The binder covers an exposed strand and its neighboring loops on a capsid protein from Acidobacteriota, pairing its own fourth strand with the target's, backbone to backbone.

Target sequence: MPGKSQTHTDAVLNLLRGTTVNGISPFVGLFSAAPANDAGAGTELAGNGYQRQAATFGAPATDTGNVRKISNTSNISFGPSSSAWLQAVAFGIFDAETSGALLYWDVLPTPKTVEQDDYGQFAPGSLVVKED

Starting binder: ETYRELAEEFLEELREEFPDSEIVMEYDPDEDAYVFYSDDDDDDGDYYIEYFDDGGFLLRKRR

Predicted starting complex, target first:
Amino acid sequence: MPGKSQTHTDAVLNLLRGTTVNGISPFVGLFSAAPANDAGAGTELAGNGYQRQAATFGAPATDTGNVRKISNTSNISFGPSSSAWLQAVAFGIFDAETSGALLYWDVLPTPKTVEQDDYGQFAPGSLVVKED
Amino acid sequence: ETYRELAEEFLEELREEFPDSEIVMEYDPDEDAYVFYSDDDDDDGDYYIEYFDDGGFLLRKRR
């Protein structure tokens, strides 16, 4: 089940109070230990050529069961790895390339290890964010 | 809808992007992944693609 941070959830709730919510420049990060729903930050990959990658999402669309979604419109490429990264088991969406706040996370259906000189990729449409 | 159909669509996209390459697709049952590479004799490309059923893929260096 995907997770949302308090930062993201509060922004959405504040919208109902008439507070303007500013857009972000989203960056995708990878985790070797997924964030938890209630408090855990998870363990983000670090070093060896890993860094968060900017993402571009399309307009909201309907998914099965009237769930609303957005997905990446272009390929998202991580790497090259200069030495094998820890296995990525989850992704997260941050509001900055470094530091910043984690807003949304979900598990990767197939965990992936980016070995030395390899790249990890999300094909267009494969990184999905859902609201139901 | 099927995993094979998704992989075949990805093959078509690769062939459109790289029309001068002879791109082939093979299924690897040990990894449950489709593997894409150029089958050109004089291709000195260092990489191949390992594509998974979640639409993610690894661009992997040949040894």
């Amino acid at each position: 089940m995907p997770g949302k941070s308090q930062t993201h959830t509060d922004a959405v709730l504040n919208l109902l109070r008439g507070t303007t919510v500013n857009g972000i420049s989203p960056f995708v990060g990878l985790f070797s230990a997924a964030p938890a729903n209630d408090a855990g930050a998870g363990t983000e990959l670090a070093g060896n050529g890993y860094q968060r990658q900017a993402a571009t999402f399309g307009a909201p669309a309907t998914d099965t069961g009237n769930v609303r979604k957005i997905s990446n419109t272009s390929n998202i490429s991580f790497g090259p790895s200069s030495s094998a990264w820890l296995q990525a088991v989850a992704f997260g969406i941050f509001d900055a390339e470094t530091s910043g706040a984690l807003l949304y996370w979900d598990v990767l259906p197939t965990p992936k290890t980016v070995e030395q000189d390899d790249y990890g990729q999300f094909a267009p449409g494969s990184l999905v964010v859902k609201e139901d | 809808e099927t995993y094979r159909e998704l992989a075949e669509e990805f093959l078509e996209e690769l062939r459109e992007e790289f029309p001068d390459s002879e791109i082939v697709m093979e299924y690897d049952p040990d990894e449950d992944a489709y593997v894409f590479y150029s089958d050109d004799d004089d291709d000195d490309g260092d990489y191949y693609i390992e594509y998974f059923d979640d639409g993610g893929f690894l661009l992997r260096k040949r040894r």

Every structure and binding outcome here comes from computation, not experiment. Each trial mutates the parent sequence, the best binder so far, and is compared with it.

## Trial 1

Binder Tyr47, in strand 3, hydrogen-bonds to the backbone of target Asp117 and rests against target Tyr119. Would Tyr47 to Asn make a poorer binder?

Yes, a far poorer one is predicted, with no reliable pose. Asparagine is probably too short to make both contacts.

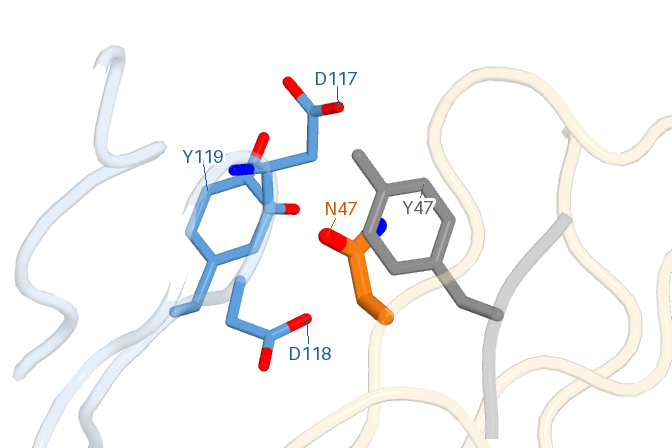
Tyr47 to Asn near target Asp117 and Tyr119, with the old side chain gray, the new orange and target residues blue. Here and below, any dashes link polar atoms that lie close in one sampled model; the text counts only contacts that most of the models share.

## Trial 2

From a loop, binder Asp54 touches target Pro109, hydrogen-bonds to target Thr110's backbone and forms a salt bridge with target Lys112. Is Asp54 to His likely to reinforce the interaction?

No, it is predicted to undermine it. The binder's placement becomes uncertain, plausibly because histidine lacks the negative charge.

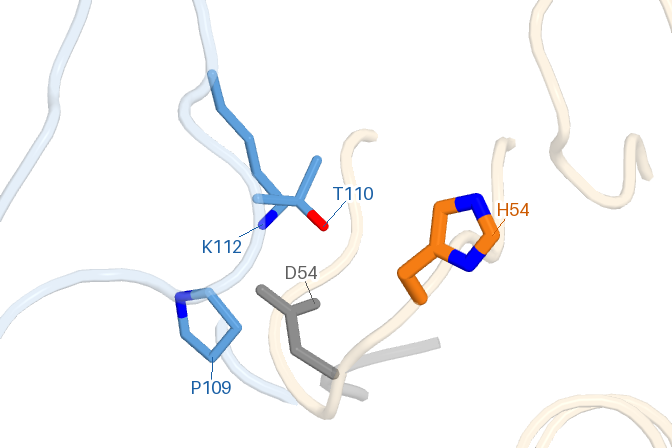
Asp54 to His, overlaid on the parent pose, near target Pro109, Thr110 and Lys112.

## Trial 3

Binder Phe52, in strand 3, lies against target Thr110 and Lys112, while binder Gly55 pairs backbones with target Ala123. What do Phe52 to Tyr and Gly55 to Ser do to affinity?

They lower predicted affinity and leave the pose unclear. Either added hydroxyl group might crowd the interface.

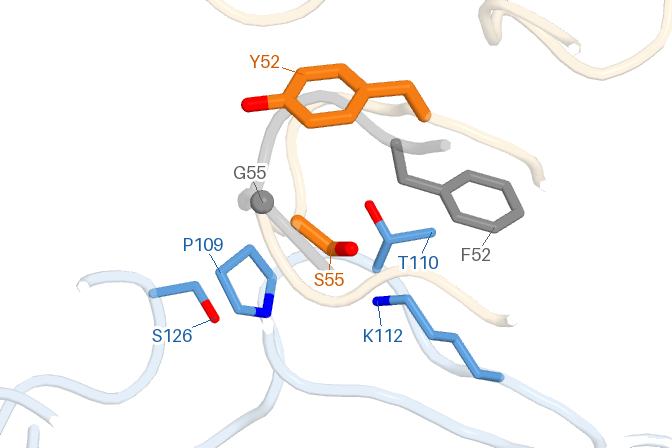
Phe52 to Tyr and Gly55 to Ser, overlaid near target Thr110, Lys112 and Ser126.

## Trial 4

Binder Leu59, in strand 4, touches target Tyr119 and pairs with its backbone. Would Leu59 to Ile, together with Phe52 to Ile, be worth keeping?

No, predicted binding declines sharply, and no dependable pose emerges. The lost ring or isoleucine's branching near the backbone could be responsible.

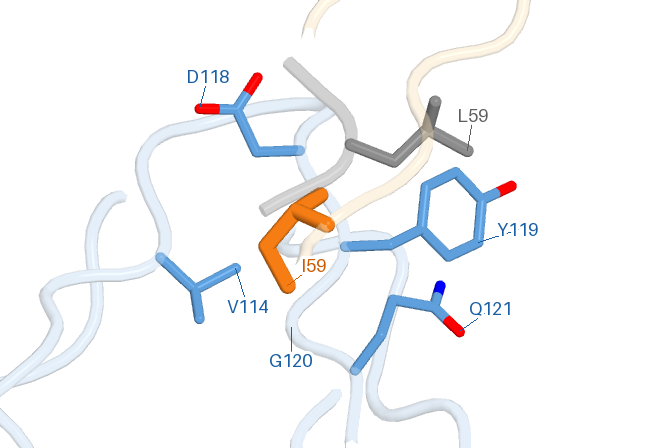
Leu59 to Ile, overlaid near target Val114, Tyr119 and Gln121.

## Trial 5

Binder Lys61 forms a salt bridge with target Asp117 and a backbone hydrogen bond to target Asp118. Do Lys61 to Arg and Asp54 to Gln strengthen or weaken the complex?

They weaken the modelled complex, leaving its geometry uncertain. Arginine preserves a charge whereas glutamine removes one, making position 54 the likelier cause.

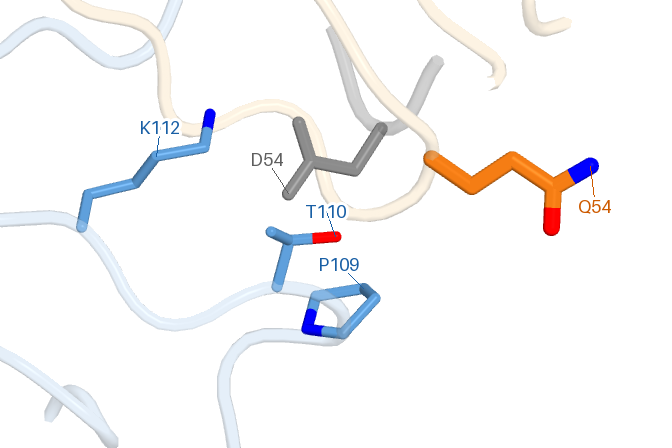
Asp54 to Gln near target Pro109, Thr110 and Lys112.

## Trial 6

Binder Asp39 sits in a loop without lasting target contact. Suppose Asp39 to Tyr were present: would the binder be poorer?

Yes, it is predicted to be poorer, and it cannot be placed reliably. The contacts do not explain why.

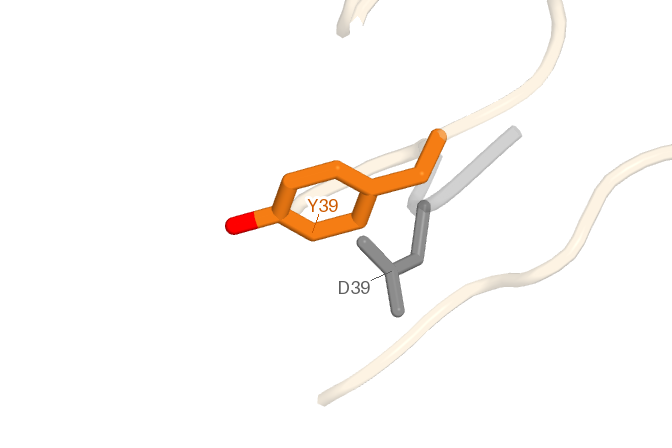
Asp39 to Tyr, overlaid on the parent pose, with no target residue nearby.

## Trial 7

Binder Leu58, in strand 4, leans on target Lys112, the salt-bridge partner of binder Asp54. Are Asp54 to Ala and Leu58 to Ile likely to reinforce the interaction?

No, they are expected to undermine it severely. No clear pose remains, perhaps because two contacts with the same lysine are disturbed at once.

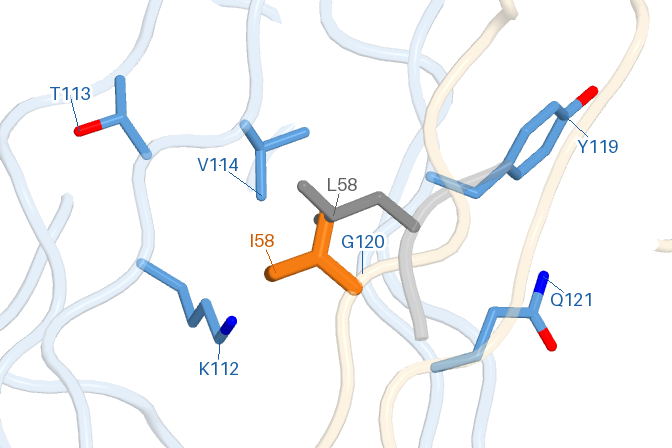
Leu58 to Ile near target Lys112, Val114 and Gly120.

## Trial 8

Neither binder Tyr3, in the helix, nor binder Gly45, in strand 3, consistently touches the target. What do Tyr3 to Lys and Gly45 to Asp do to affinity?

They greatly lower computed affinity, and the pose becomes doubtful. The contacts offer no explanation, though the binder's own fold may suffer.

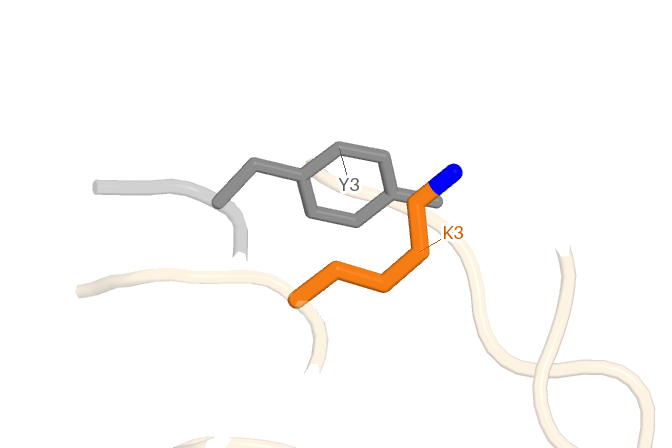
Tyr3 to Lys, with no target residue nearby.

## Trial 9

The ring of binder Phe52 rests on target Thr110 and Lys112. Would Phe52 to Leu alone be worth keeping?

No, predicted binding declines steeply, with no trustworthy pose. Hydrophobicity seems insufficient here: a flat ring probably covers the lysine's carbon chain better than leucine can.

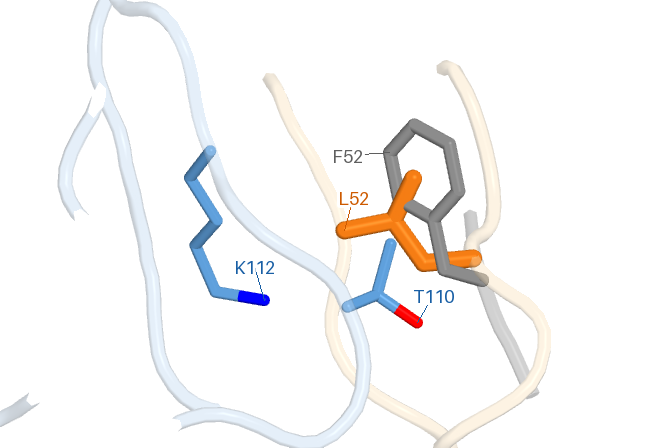
Phe52 to Leu near target Thr110 and Lys112.

## Trial 10

Does Phe52 to Gly, at that same contact, strengthen or weaken the complex?

It greatly weakens the predicted complex, and the pose is again unresolved. Glycine offers no side chain for packing and may also loosen the strand.

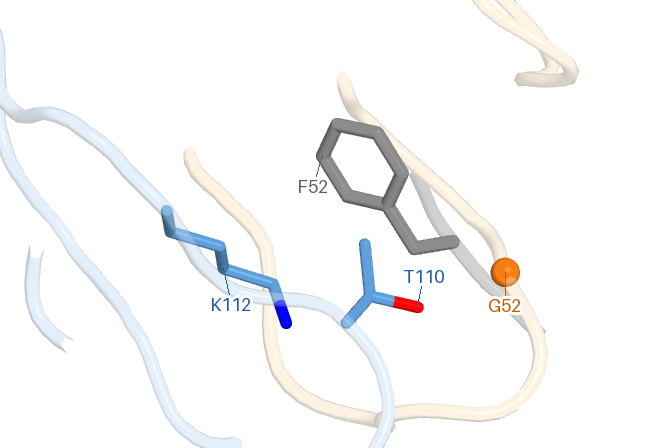
Phe52 to Gly, overlaid near target Thr110 and Lys112.

## Trial 11

Binder Gly56, in strand 4, only grazes target Lys112, Gln121 and Ser126. Suppose Gly56 to Thr were present: would the binder be poorer?

No, it is predicted to be better, and the mutation joins the parent sequence. Thr56 hydrogen-bonds to target Lys112 and packs against target Phe122. Threonine suits strands, and its hydroxyl and methyl groups probably fill a gap with both polar and nonpolar surroundings.

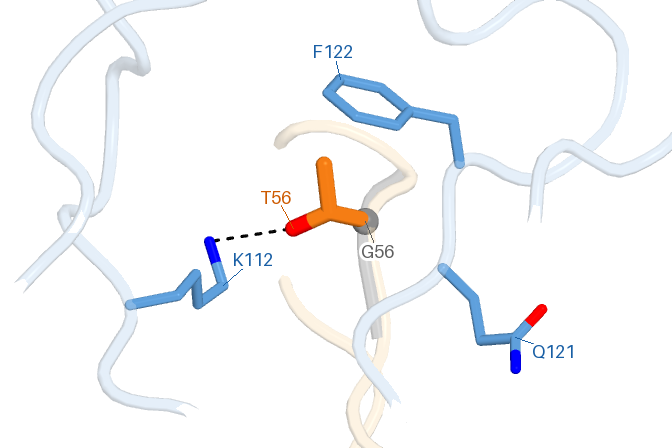
Gly56 to Thr near target Lys112, Gln121 and Phe122.

## Trial 12

Binder Phe57 covers target Asn75, Gln121 and Ala123, while binder Leu58 and Lys61 touch target Lys112 and Asp117, respectively. Are Phe57 to Glu, Leu58 to Met and Lys61 to Asp likely to reinforce the interaction?

No, the modelled interaction is badly undermined and its geometry uncertain. Losing the ring and putting a negative charge beside the target's aspartates are both plausible causes.

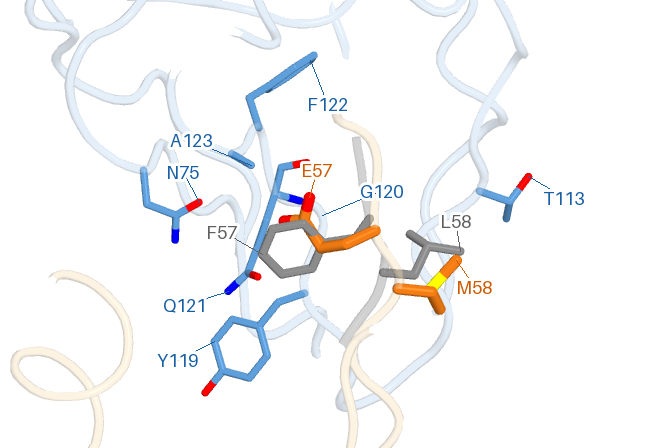
Phe57 to Glu and Leu58 to Met near target Asn75, Gln121 and Ala123.

## Trial 13

Binder Arg63 hydrogen-bonds to target Gln116's backbone and forms a salt bridge with target Asp118. Binder Thr56 meets target Lys112 and Phe122, while binder Phe10, in the helix, has no regular contact. What do Phe10 to Ile, Thr56 to Gln and Arg63 to Lys do to affinity?

They lower predicted affinity sharply, leaving no credible pose. Glutamine may not fit threonine's space, but any of the three could contribute.

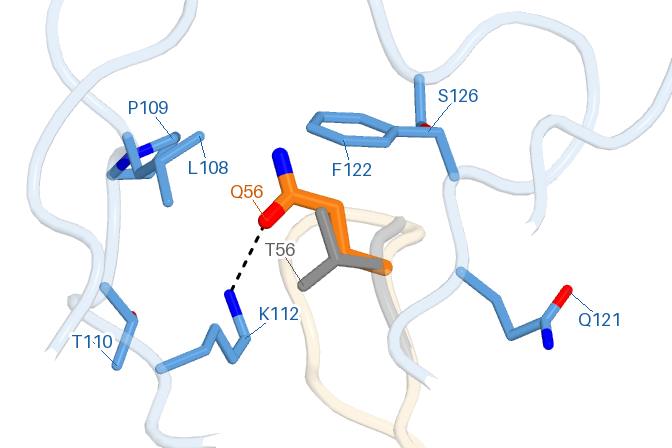
Thr56 to Gln near target Lys112, Phe122 and Ser126.

## Trial 14

Binder Leu58 and Leu59 touch target Lys112 and Tyr119, respectively, and binder Arg60 forms a salt bridge with target Asp118. Would Leu58 to Ile, Leu59 to Ile and Arg60 to Leu be worth keeping?

No, computed binding declines greatly. The pose shifts: Ile58 pairs with target Gln121, Leu60 pairs with target Tyr119, and Ile59 meets target Lys112, Val114 and Asp118. The binder's helix gains contacts, but its Tyr47, Phe52 and Asp54 lose some. The strand appears to slip into a less favorable register.

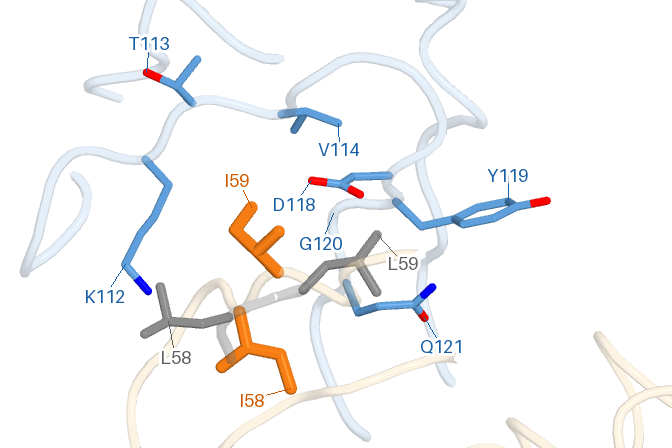
Leu58 to Ile and Leu59 to Ile near target Lys112, Tyr119 and Gln121, with the parent overlaid on the variant's pose.

## Trial 15

Binder Asp43, in a loop, has no lasting target contact, while binder Phe57 lies over target Asn75, Gln121 and Ala123. Do Asp43 to Glu and Phe57 to Trp strengthen or weaken the complex?

They strengthen the predicted complex, and both are carried forward. Trp57 keeps the old contacts and adds a hydrogen bond to target Asn75, presumably through its ring nitrogen, while Glu43 stays unengaged. That bond may explain the gain, though the mutations are not separated.

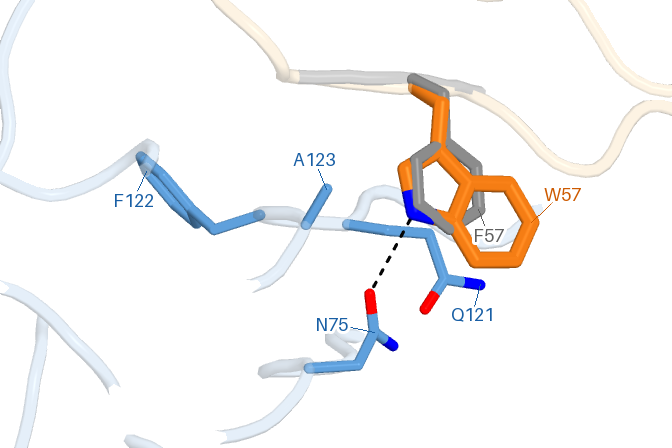
Phe57 to Trp near target Asn75, Gln121 and Ala123.

## Trial 16

Binder Trp57 now hydrogen-bonds to target Asn75, and binder Thr2 has no regular target partner. Would Thr2 to Ser and Trp57 to Phe make a poorer binder?

Yes, a poorer one is predicted. The packing survives, but that hydrogen bond disappears, as does binder Lys61's salt bridge to target Asp117. This supports a preference for tryptophan, although Ser2, still out of contact, could contribute.

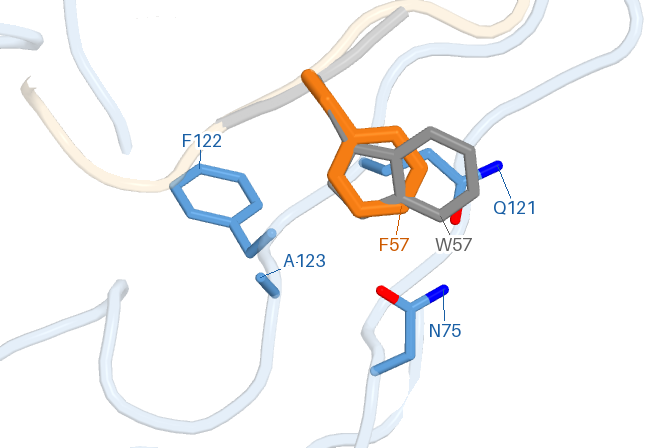
Trp57 to Phe near target Asn75, Gln121 and Ala123.

## Trial 17

Binder Tyr51, in strand 3, brushes target Ala123, while binder Lys61 and Arg63 pair with target Asp117 and Asp118. Are Tyr51 to Arg, Lys61 to Arg and Arg63 to Met likely to reinforce the interaction?

No, they are predicted to undermine it greatly, and placement is unreliable. Methionine cannot keep Arg63's salt bridge, though the other mutations may matter too.

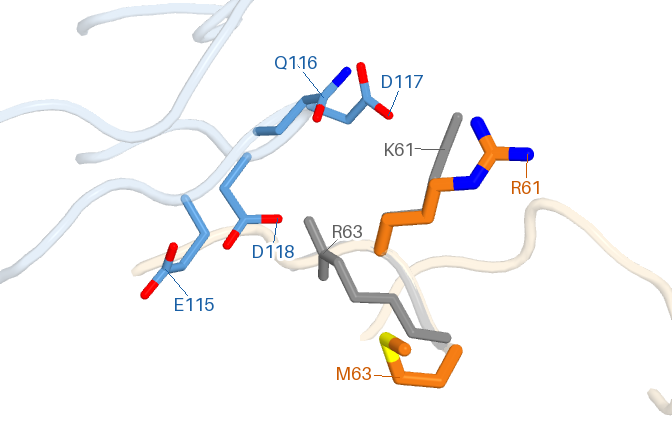
Lys61 to Arg and Arg63 to Met near target Gln116, Asp117 and Asp118.

## Trial 18

Binder Leu6, Glu9 and Glu12 lie in the helix without persistent target contacts. What do Leu6 to Arg, Glu9 to Arg and Glu12 to Arg do to affinity?

They raise predicted affinity and enter the parent sequence. None of the arginines gains a lasting contact, so direct interactions do not explain this. Making the acidic binder less negative may ease repulsion from target Glu115, Asp117 and Asp118.

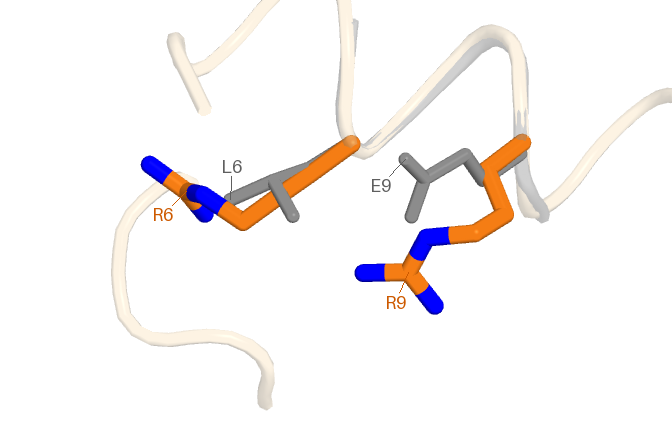
Leu6 to Arg and Glu9 to Arg, with no target residue nearby.

## Trial 19

Binder Thr56 engages target Lys112 and Phe122, while binder Leu59 and Arg60 meet target Tyr119 and Asp118. Would Thr56 to Gly, Leu59 to Tyr and Arg60 to Lys be worth keeping?

No, modelled binding declines. Tyr59 keeps leucine's contacts, but Gly56 only skims the target, Lys60 lacks the salt bridge, and binder Gly55 loses a hydrogen bond to target Ser126. Given trial 11, removing threonine probably explains part of the decline.

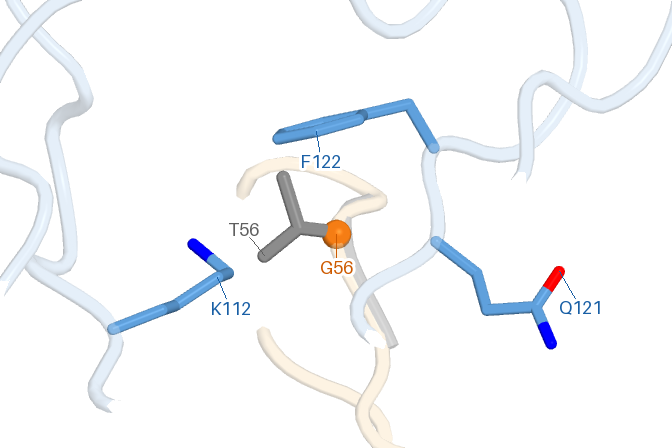
Thr56 to Gly near target Lys112, Gln121 and Phe122.

## What the target wants

The best design comes from trial 18 and is predicted to bind far better than the start. It carries Gly56 to Thr, Asp43 to Glu, Phe57 to Trp and arginines at 6, 9 and 12.

Final binder: ETYRERAERFLRELREEFPDSEIVMEYDPDEDAYVFYSDDDDEDGDYYIEYFDDGTWLLRKRR

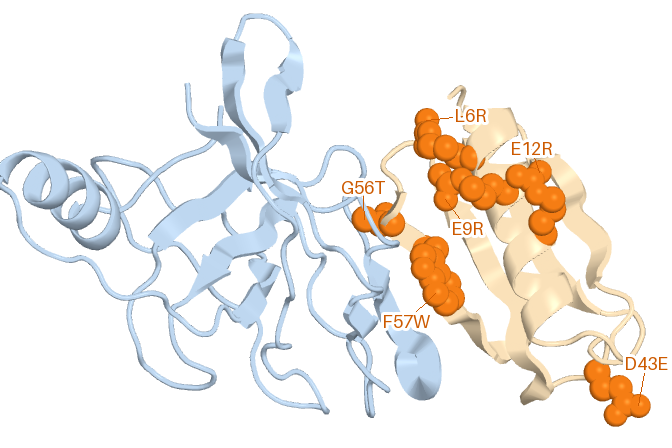
The final complex, with the target pale blue, the binder pale orange and mutated side chains as orange spheres.

The predictions favor a binder strand whose positions 55, 57 and 59 pair backbones with target Ala123, Gln121 and Tyr119. On it, they favor a small hydroxyl-bearing threonine at 56 and, less directly shown, a hydrogen-bonding tryptophan ring at 57.

Around target Lys112, the favored binder also places phenylalanine at 52, a negative aspartate at 54 and leucine at 58. At the acidic end, it keeps tyrosine at 47 and positive side chains at 60, 61 and 63 facing target Asp117 and Asp118. A more positive helix may help as well.

The predictions disfavor trading the rings at binder positions 47 and 52 for smaller side chains, or neutralizing Asp54. Isoleucine at 58 or 59 and loss of the positive charges at 60, 61 or 63 also look risky, though these appear only in combinations. Even binder residues outside the interface, such as Asp39, cannot be assumed free to change.